# An antibody Fv against a nematode glutathione transferase

The target is glutathione transferase from Acrobeloides nanus: MILGLAGQDDFESAYLDSIADAQKDFYLEVEPYYCACGYGEGDKEKFHKDLFTPAAKRHLPIIEKMLKQSGYGFYAPGGLSWVDFFMAEQTHTFSGFDPETYKQYPEILKHKERVYNLPQLKDYIKSRKQTPT

The starting binder is an antibody Fv: VH: QVQLQESGPGLVEPSGTLSLTCAVSGGSSDDIKYMTWVRQTPGTGLEWIGEIVGEILELYNPSLKSRVTISVDKSKNQFSLKLSSVIAADTAAYYCARIGMLHPSFDYWGQGTLVTVSS VL: DIQMTQSPSSLSASVGDRVSITCRASQNIHRFLNWYQQKPGKAPKLLINAATNLESGVPSRVSGSGSGTDFTLTISSLQSEDFATYYCQQGFGTTTTFGQGTKVEIK

Predicted structure:
């Protein structure tokens, strides 16, 4: 049994990294909001208004476009890969914090539900413990 | 196995509100988060009404969107449909179905219930 | 909206015949195409997901093929229990649409 989760070659691995980097860029812009929601640090309402809302309007359409361009319901053109688990986890977290914003990006939400219903989820968790993150 | 059963009044007056409930049993407690309504008019094909996907997402057929409300009562494991301002063309068999998310499809269906819009 | 066009609208065939039903999408839906069977007075039954994946309990004489915009449901040797109406359905977009149905009548 071959797990195709790591990407097939150097070009695909770089492409998967670029998808994850798009989400990390969003995370970095909104990290104070993440900390306010997750750890109670700072002013959640201010960070939502000043950081999260404007960043989401810029980043989420780009991320949704990346997903739509694959045509398979996964980010990579070759199908399921590690980036799908990363992106789904990020979507789960932030859509829990601000569901009204994420309702505007149904393809992103459908992707998270698709990944969370995969039998391969256990295999990915085991595989990630064996590889650098 | 998940089991789905529609219930509600079989007759609705024009301009009234069609109201149906789908009881969900026998499966996973998570099934209620992945549900759809589909209708079939006599002599015509199937028409998707709307769906719930996960905790957040609600999607509706654009042609019905202004008149449709779909909701979930997790404590009763019930999935509900309201269609307001009904007309004769809303006479149909109404089905609830579960959504399989891996390759989006309607993998389990209720038996359906006929609703007639008649004065 | 993604429009799904089925053909034929009906067909008549004998037990043992090979029959094919086609479904065309108005845009690329990749392999997100499902087939349902509906017998009179019953709810639709999912036969095939993702264009080619047979549901559990569906006989091997039933198969699906295609991707992109053109899809085919084939019954290789028609049996009396295959009398039904068949619907395709796209699961790709944010809205869901069905084909108009194909009624298969046994001669």

Numbering runs sequentially along each chain. Every structure and binding outcome here comes from computation, not experiment.

The heavy chain lies across a helical surface. Its I56 and L57 cover the patch around target P99, P106 and L109, its Y34 hydrogen-bonds to target E113, and its E51 forms a salt bridge with target K110. Heavy-chain M101 and L102 reach target N117 and L118, while light-chain H30 and F32 meet the target loop at G71 and Y72. Each round mutates the incumbent, the best design so far.

## The helical surface and its borders

After heavy-chain L59A, does predicted binding go down? Yes, it does. L59 only grazes target P106 and K110, but alanine makes no lasting contact, and heavy-chain L57 loses target L109. The leucine may help hold its neighbour in place.

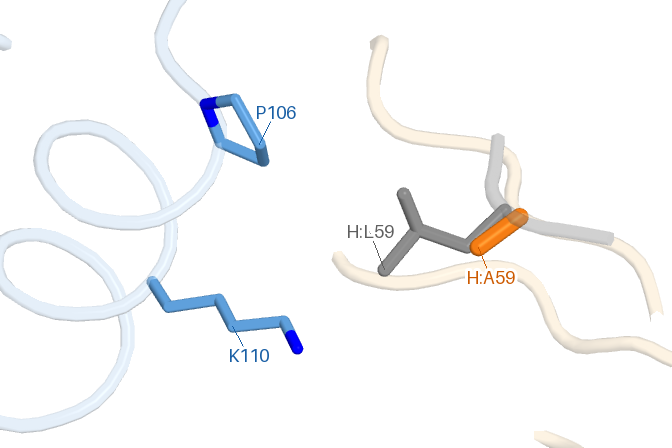
Heavy-chain L59A near target P106 and K110, with the old side chain gray, the new one orange and target residues blue. These views use one predicted model apiece and draw its polar contacts as dashes; the text follows the consensus of the predictions, so the two can differ.

Which way does predicted affinity move with heavy-chain L102W? Downward. Leucine rests against target L118, whereas the tryptophan variant cannot be placed reliably. The indole may be too bulky for this spot.

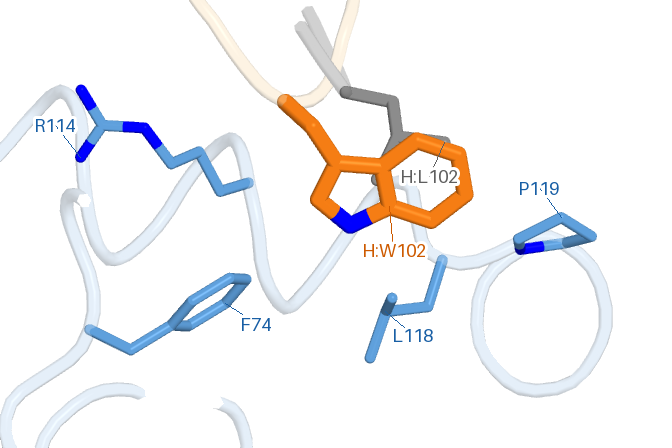
Heavy-chain L102W with target F74, R114, L118 and P119.

Could heavy-chain Y34V and E51R with light-chain G93Y boost binding? No, predicted binding falls sharply, and the pose becomes uncertain. Originally, Y34 hydrogen-bonds to target E113, while E51 and the G93 backbone engage target K110. Valine lacks the hydroxyl and arginine could repel the lysine, but the individual effects are not separated.

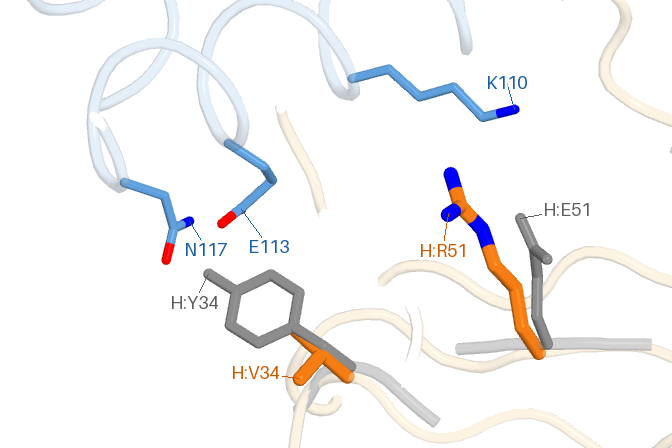
Heavy-chain Y34V and E51R, overlaid on the earlier pose, with target K110, E113 and N117.

Could heavy-chain L57I and M101F with light-chain T94M weaken the interaction? Yes, it is predicted to weaken greatly. In the incumbent, L57 touches target P106, L109 and K110, M101 touches N117, and T94 touches P106. The replacements are all hydrophobic, so shape may be the problem, though no trustworthy pose emerges to show where.

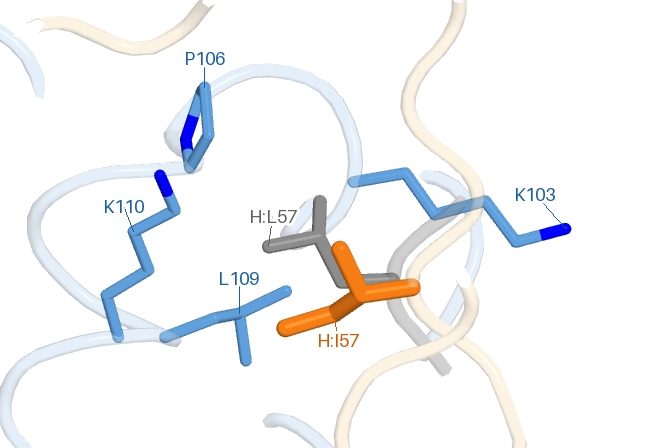
Heavy-chain L57I, overlaid on the earlier pose, with target K103, P106, L109 and K110.

With heavy-chain G54E and light-chain F32Y and T94N, should we expect improvement? No, expect a steep decline. G54 sits at the fringe of target E113, F32 lies against Y72, and T94 against P106. A glutamate near E113 might be repelled, but the variant's placement is too uncertain to tell. The starting design remains the incumbent.

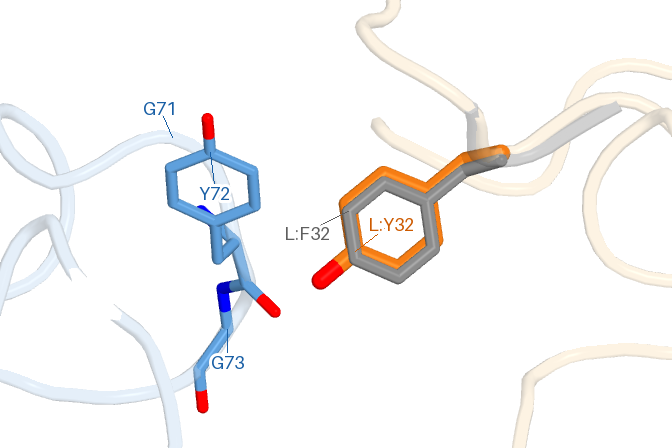
Light-chain F32Y, overlaid on the earlier pose, with target G71, Y72 and G73.

## The Y72 loop and the P106 patch

Is light-chain R31N an improvement or a regression? A predicted improvement, and it becomes the incumbent. Arginine merely brushes target Y72, while asparagine settles against it. A shorter, neutral side chain seems to fit better beside this tyrosine.

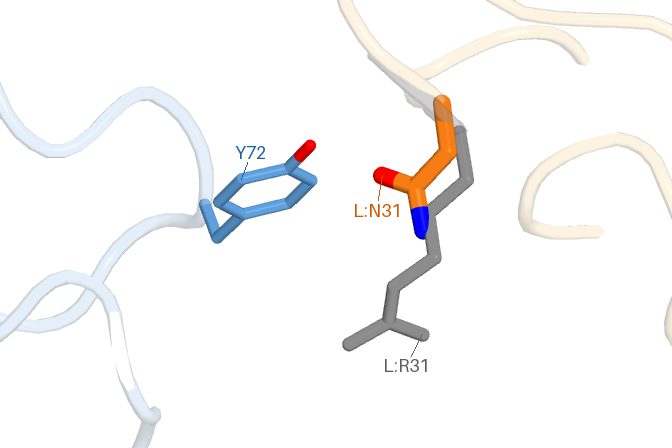
Light-chain R31N beside target Y72.

After heavy-chain E51Q and L57F with light-chain N31H, does predicted binding drop? Yes, a long way, leaving no dependable pose. E51 only skims target K110 in this incumbent, while L57 covers P106, L109 and K110, and N31 rests on Y72. The lost charge or either new ring could be responsible.

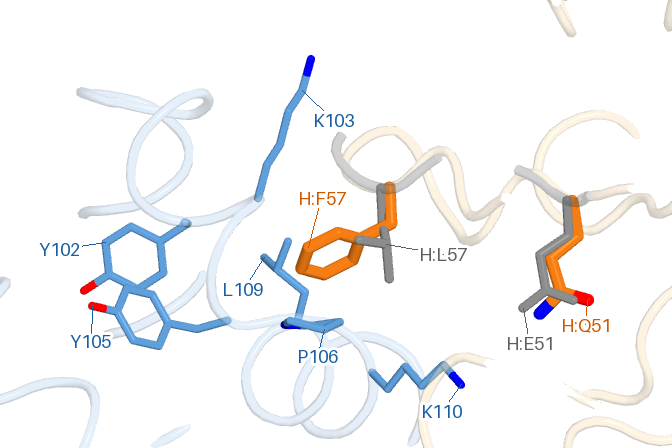
Heavy-chain L57F and E51Q, overlaid on the earlier pose, with target Y102, K103, Y105, P106, L109 and K110.

Where does predicted affinity go with heavy-chain L57D? Steeply downward, and the binder can no longer be positioned with confidence. Leucine offers a nonpolar surface to target P106, L109 and K110. Aspartate is shorter and costly to bury, which probably outweighs any attraction to the lysine.

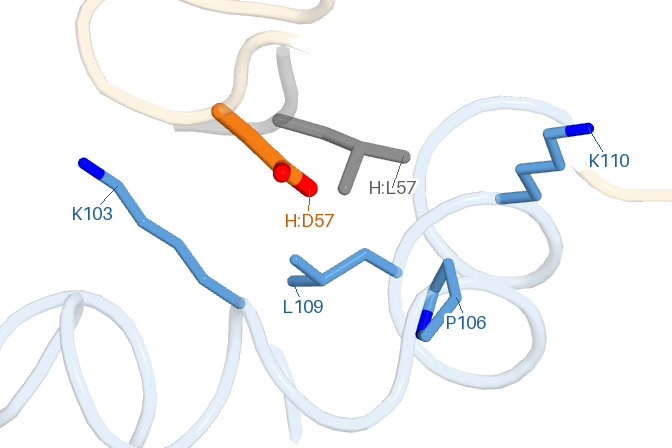
Heavy-chain L57D, overlaid on the earlier pose, with target K103, P106, L109 and K110.

Could light-chain F32Y alone boost binding? No, predicted binding stays about level, so the incumbent stands. Tyrosine keeps the contact with target Y72, adds G71 and hydrogen-bonds to the G73 backbone. Heavy-chain L59 also settles onto target P106. The contacts do not explain why these additions bring no gain.

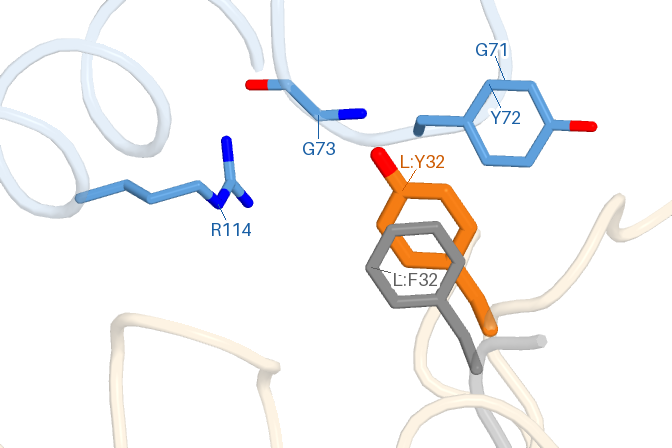
Light-chain F32Y with target G71, Y72, G73 and R114.

## The L118 corner and the edge of CDR-H2

Could heavy-chain L102V weaken the interaction? Unlikely; it is predicted to strengthen it, and joins R31N in the incumbent. Valine keeps leucine's contact with target L118, adds N117 and gains a backbone hydrogen bond to R114. Light-chain H30 also picks up target Y72. The smaller side chain may let the loop approach more closely, consistent with tryptophan's poor showing here.

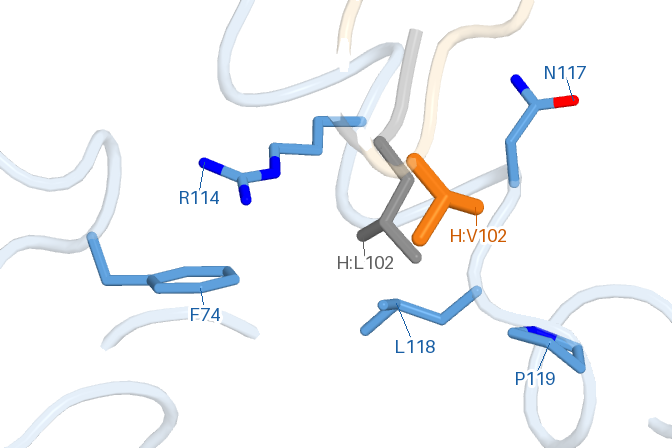
Heavy-chain L102V with target F74, R114, N117, L118 and P119.

If we introduce heavy-chain L59Y, should the binder improve? No, a large decline is expected. Tyrosine lies against target P106, which leucine only grazes, but heavy-chain V102 loses its backbone hydrogen bond to target R114. The ring may nudge the binder out of position. With alanine also faring worse, position 59 seems to prefer an intermediate size.

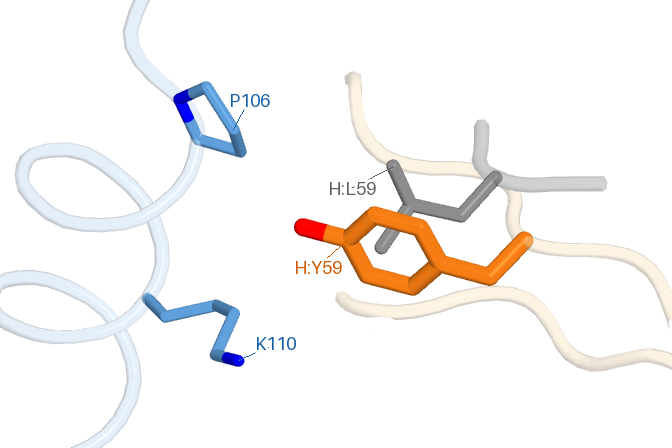
Heavy-chain L59Y near target P106 and K110.

Do heavy-chain V53M, L59Y and V102I together make an improvement or a regression? A large predicted regression. Position 53 trades target E113 for K110, and Y59 again meets P106. I102 retains the R114 hydrogen bond and the L118 contact but lets go of N117. Heavy-chain L57 also loses target P106, and light-chain H30 loses Y72. L59Y does badly alone, so the other mutations cannot be judged from this round.

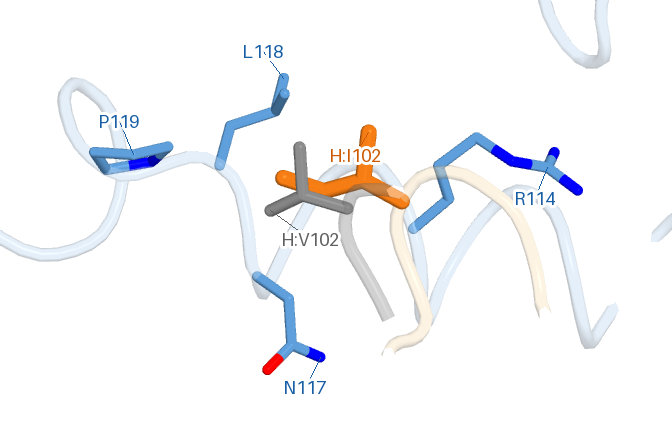
Heavy-chain V102I with target R114, N117, L118 and P119.

## The charged helix and the neighbouring loop

After heavy-chain G100D and P104E with light-chain F32W, does predicted binding go down? No, it goes up, and all three mutations enter the incumbent. Position 100 has no stable target contact before or after. Proline at 104 has none either, but glutamate forms salt bridges with target K110 and R114. W32 keeps target Y72, extends to G73 and R114, and hydrogen-bonds to the G71 backbone.

Meanwhile, heavy-chain M101 shifts from target N117 to K110, and the backbone hydrogen bonds from heavy-chain V102 and light-chain G93 disappear. Charge pairing and the broader ring plausibly outweigh these losses, though no mutation can be credited individually.

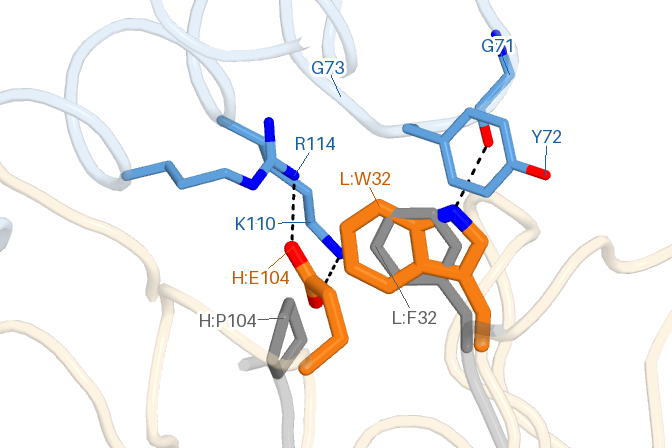
Light-chain F32W and heavy-chain P104E with target G71, Y72, G73, K110 and R114.

Which way does predicted affinity move with heavy-chain Y34V alone? Downward, so Y34 stays. Tyrosine now touches and hydrogen-bonds to both target E113 and N117, whereas valine holds neither, probably for lack of reach and a hydroxyl. Other contacts rearrange: light-chain T94 gains hydrogen bonds to target E107 and K110, while heavy-chain L57 loses K110 and V102 loses L118.

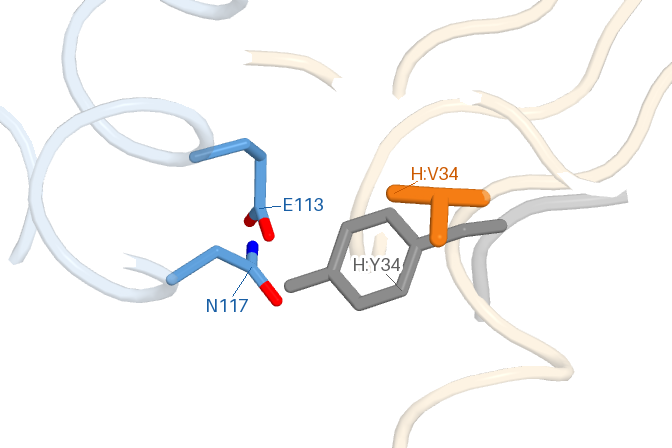
Heavy-chain Y34V with target E113 and N117.

Could heavy-chain L57G with light-chain H30N and W32Y boost binding? No, it is predicted to reduce it greatly. Glycine gives up L57's hold on target P106, L109 and K110. N30 keeps target G71 but loses Y72. Y32 stays on Y72 and G73 and moves its hydrogen bond from G71 to G73, but no longer reaches R114. Heavy-chain I56 loses target P99, and heavy-chain E55 gains a salt bridge with target K112 but approaches the like-charged E113. Uncovering the hydrophobic patch is a plausible cause, though it is not isolated here.

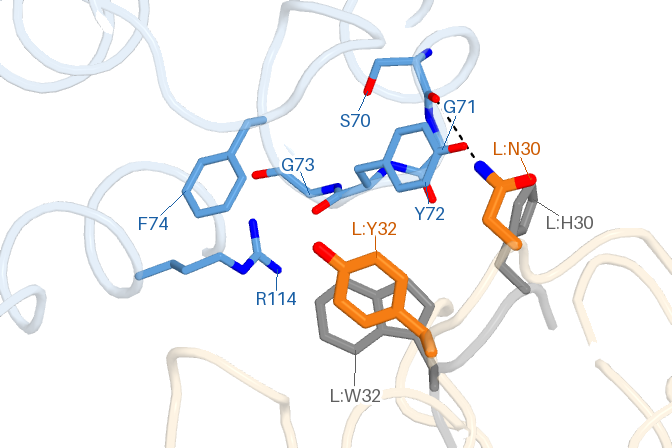
Light-chain W32Y and H30N with target S70, G71, Y72, G73, F74 and R114.

## The interface as a whole

The best design carries heavy-chain G100D, L102V and P104E with light-chain R31N and F32W. It has a confidently modelled interface and is predicted to bind far better than the start.

Its sequence is: VH: QVQLQESGPGLVEPSGTLSLTCAVSGGSSDDIKYMTWVRQTPGTGLEWIGEIVGEILELYNPSLKSRVTISVDKSKNQFSLKLSSVIAADTAAYYCARIDMVHESFDYWGQGTLVTVSS VL: DIQMTQSPSSLSASVGDRVSITCRASQNIHNWLNWYQQKPGKAPKLLINAATNLESGVPSRVSGSGSGTDFTLTISSLQSEDFATYYCQQGFGTTTTFGQGTKVEIK

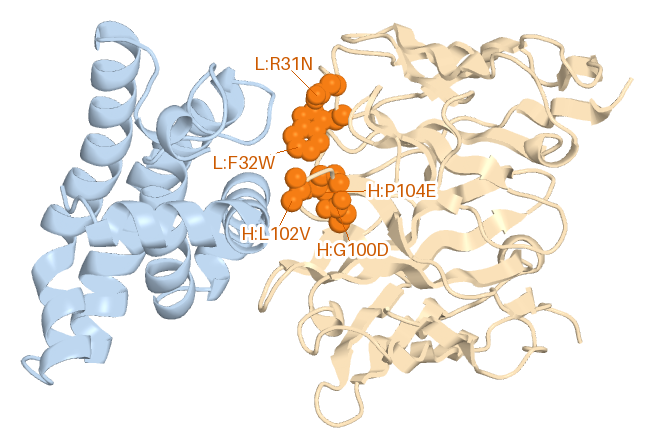
The final complex, with the target pale blue, the binder pale orange and side chains that differ from the start as orange spheres.

The predictions favor aliphatic cover for the patch around target P99, P106 and L109, supplied by heavy-chain I56, L57 and L59. Every variant replacing L57 fares far worse, although only aspartate is tested alone. At heavy-chain 59, leucine beats both alanine and tyrosine.

Along the helix, they favor tyrosine at heavy-chain 34 to hydrogen-bond with target E113 and N117, and a compact valine at heavy-chain 102 against N117 and L118. Target K110 and R114 appear to suit acidic partners, here heavy-chain E51 and E104, though that evidence comes from combined mutations.

At the target's G71 to G73 loop, they favor asparagine over arginine at light-chain 31. Light-chain 32 accommodates an aromatic ring, with tryptophan in the best design.

The modelled results argue against charge at heavy-chain 57, bulky rings at heavy-chain 59 or 102, and shortening heavy-chain 34 to valine.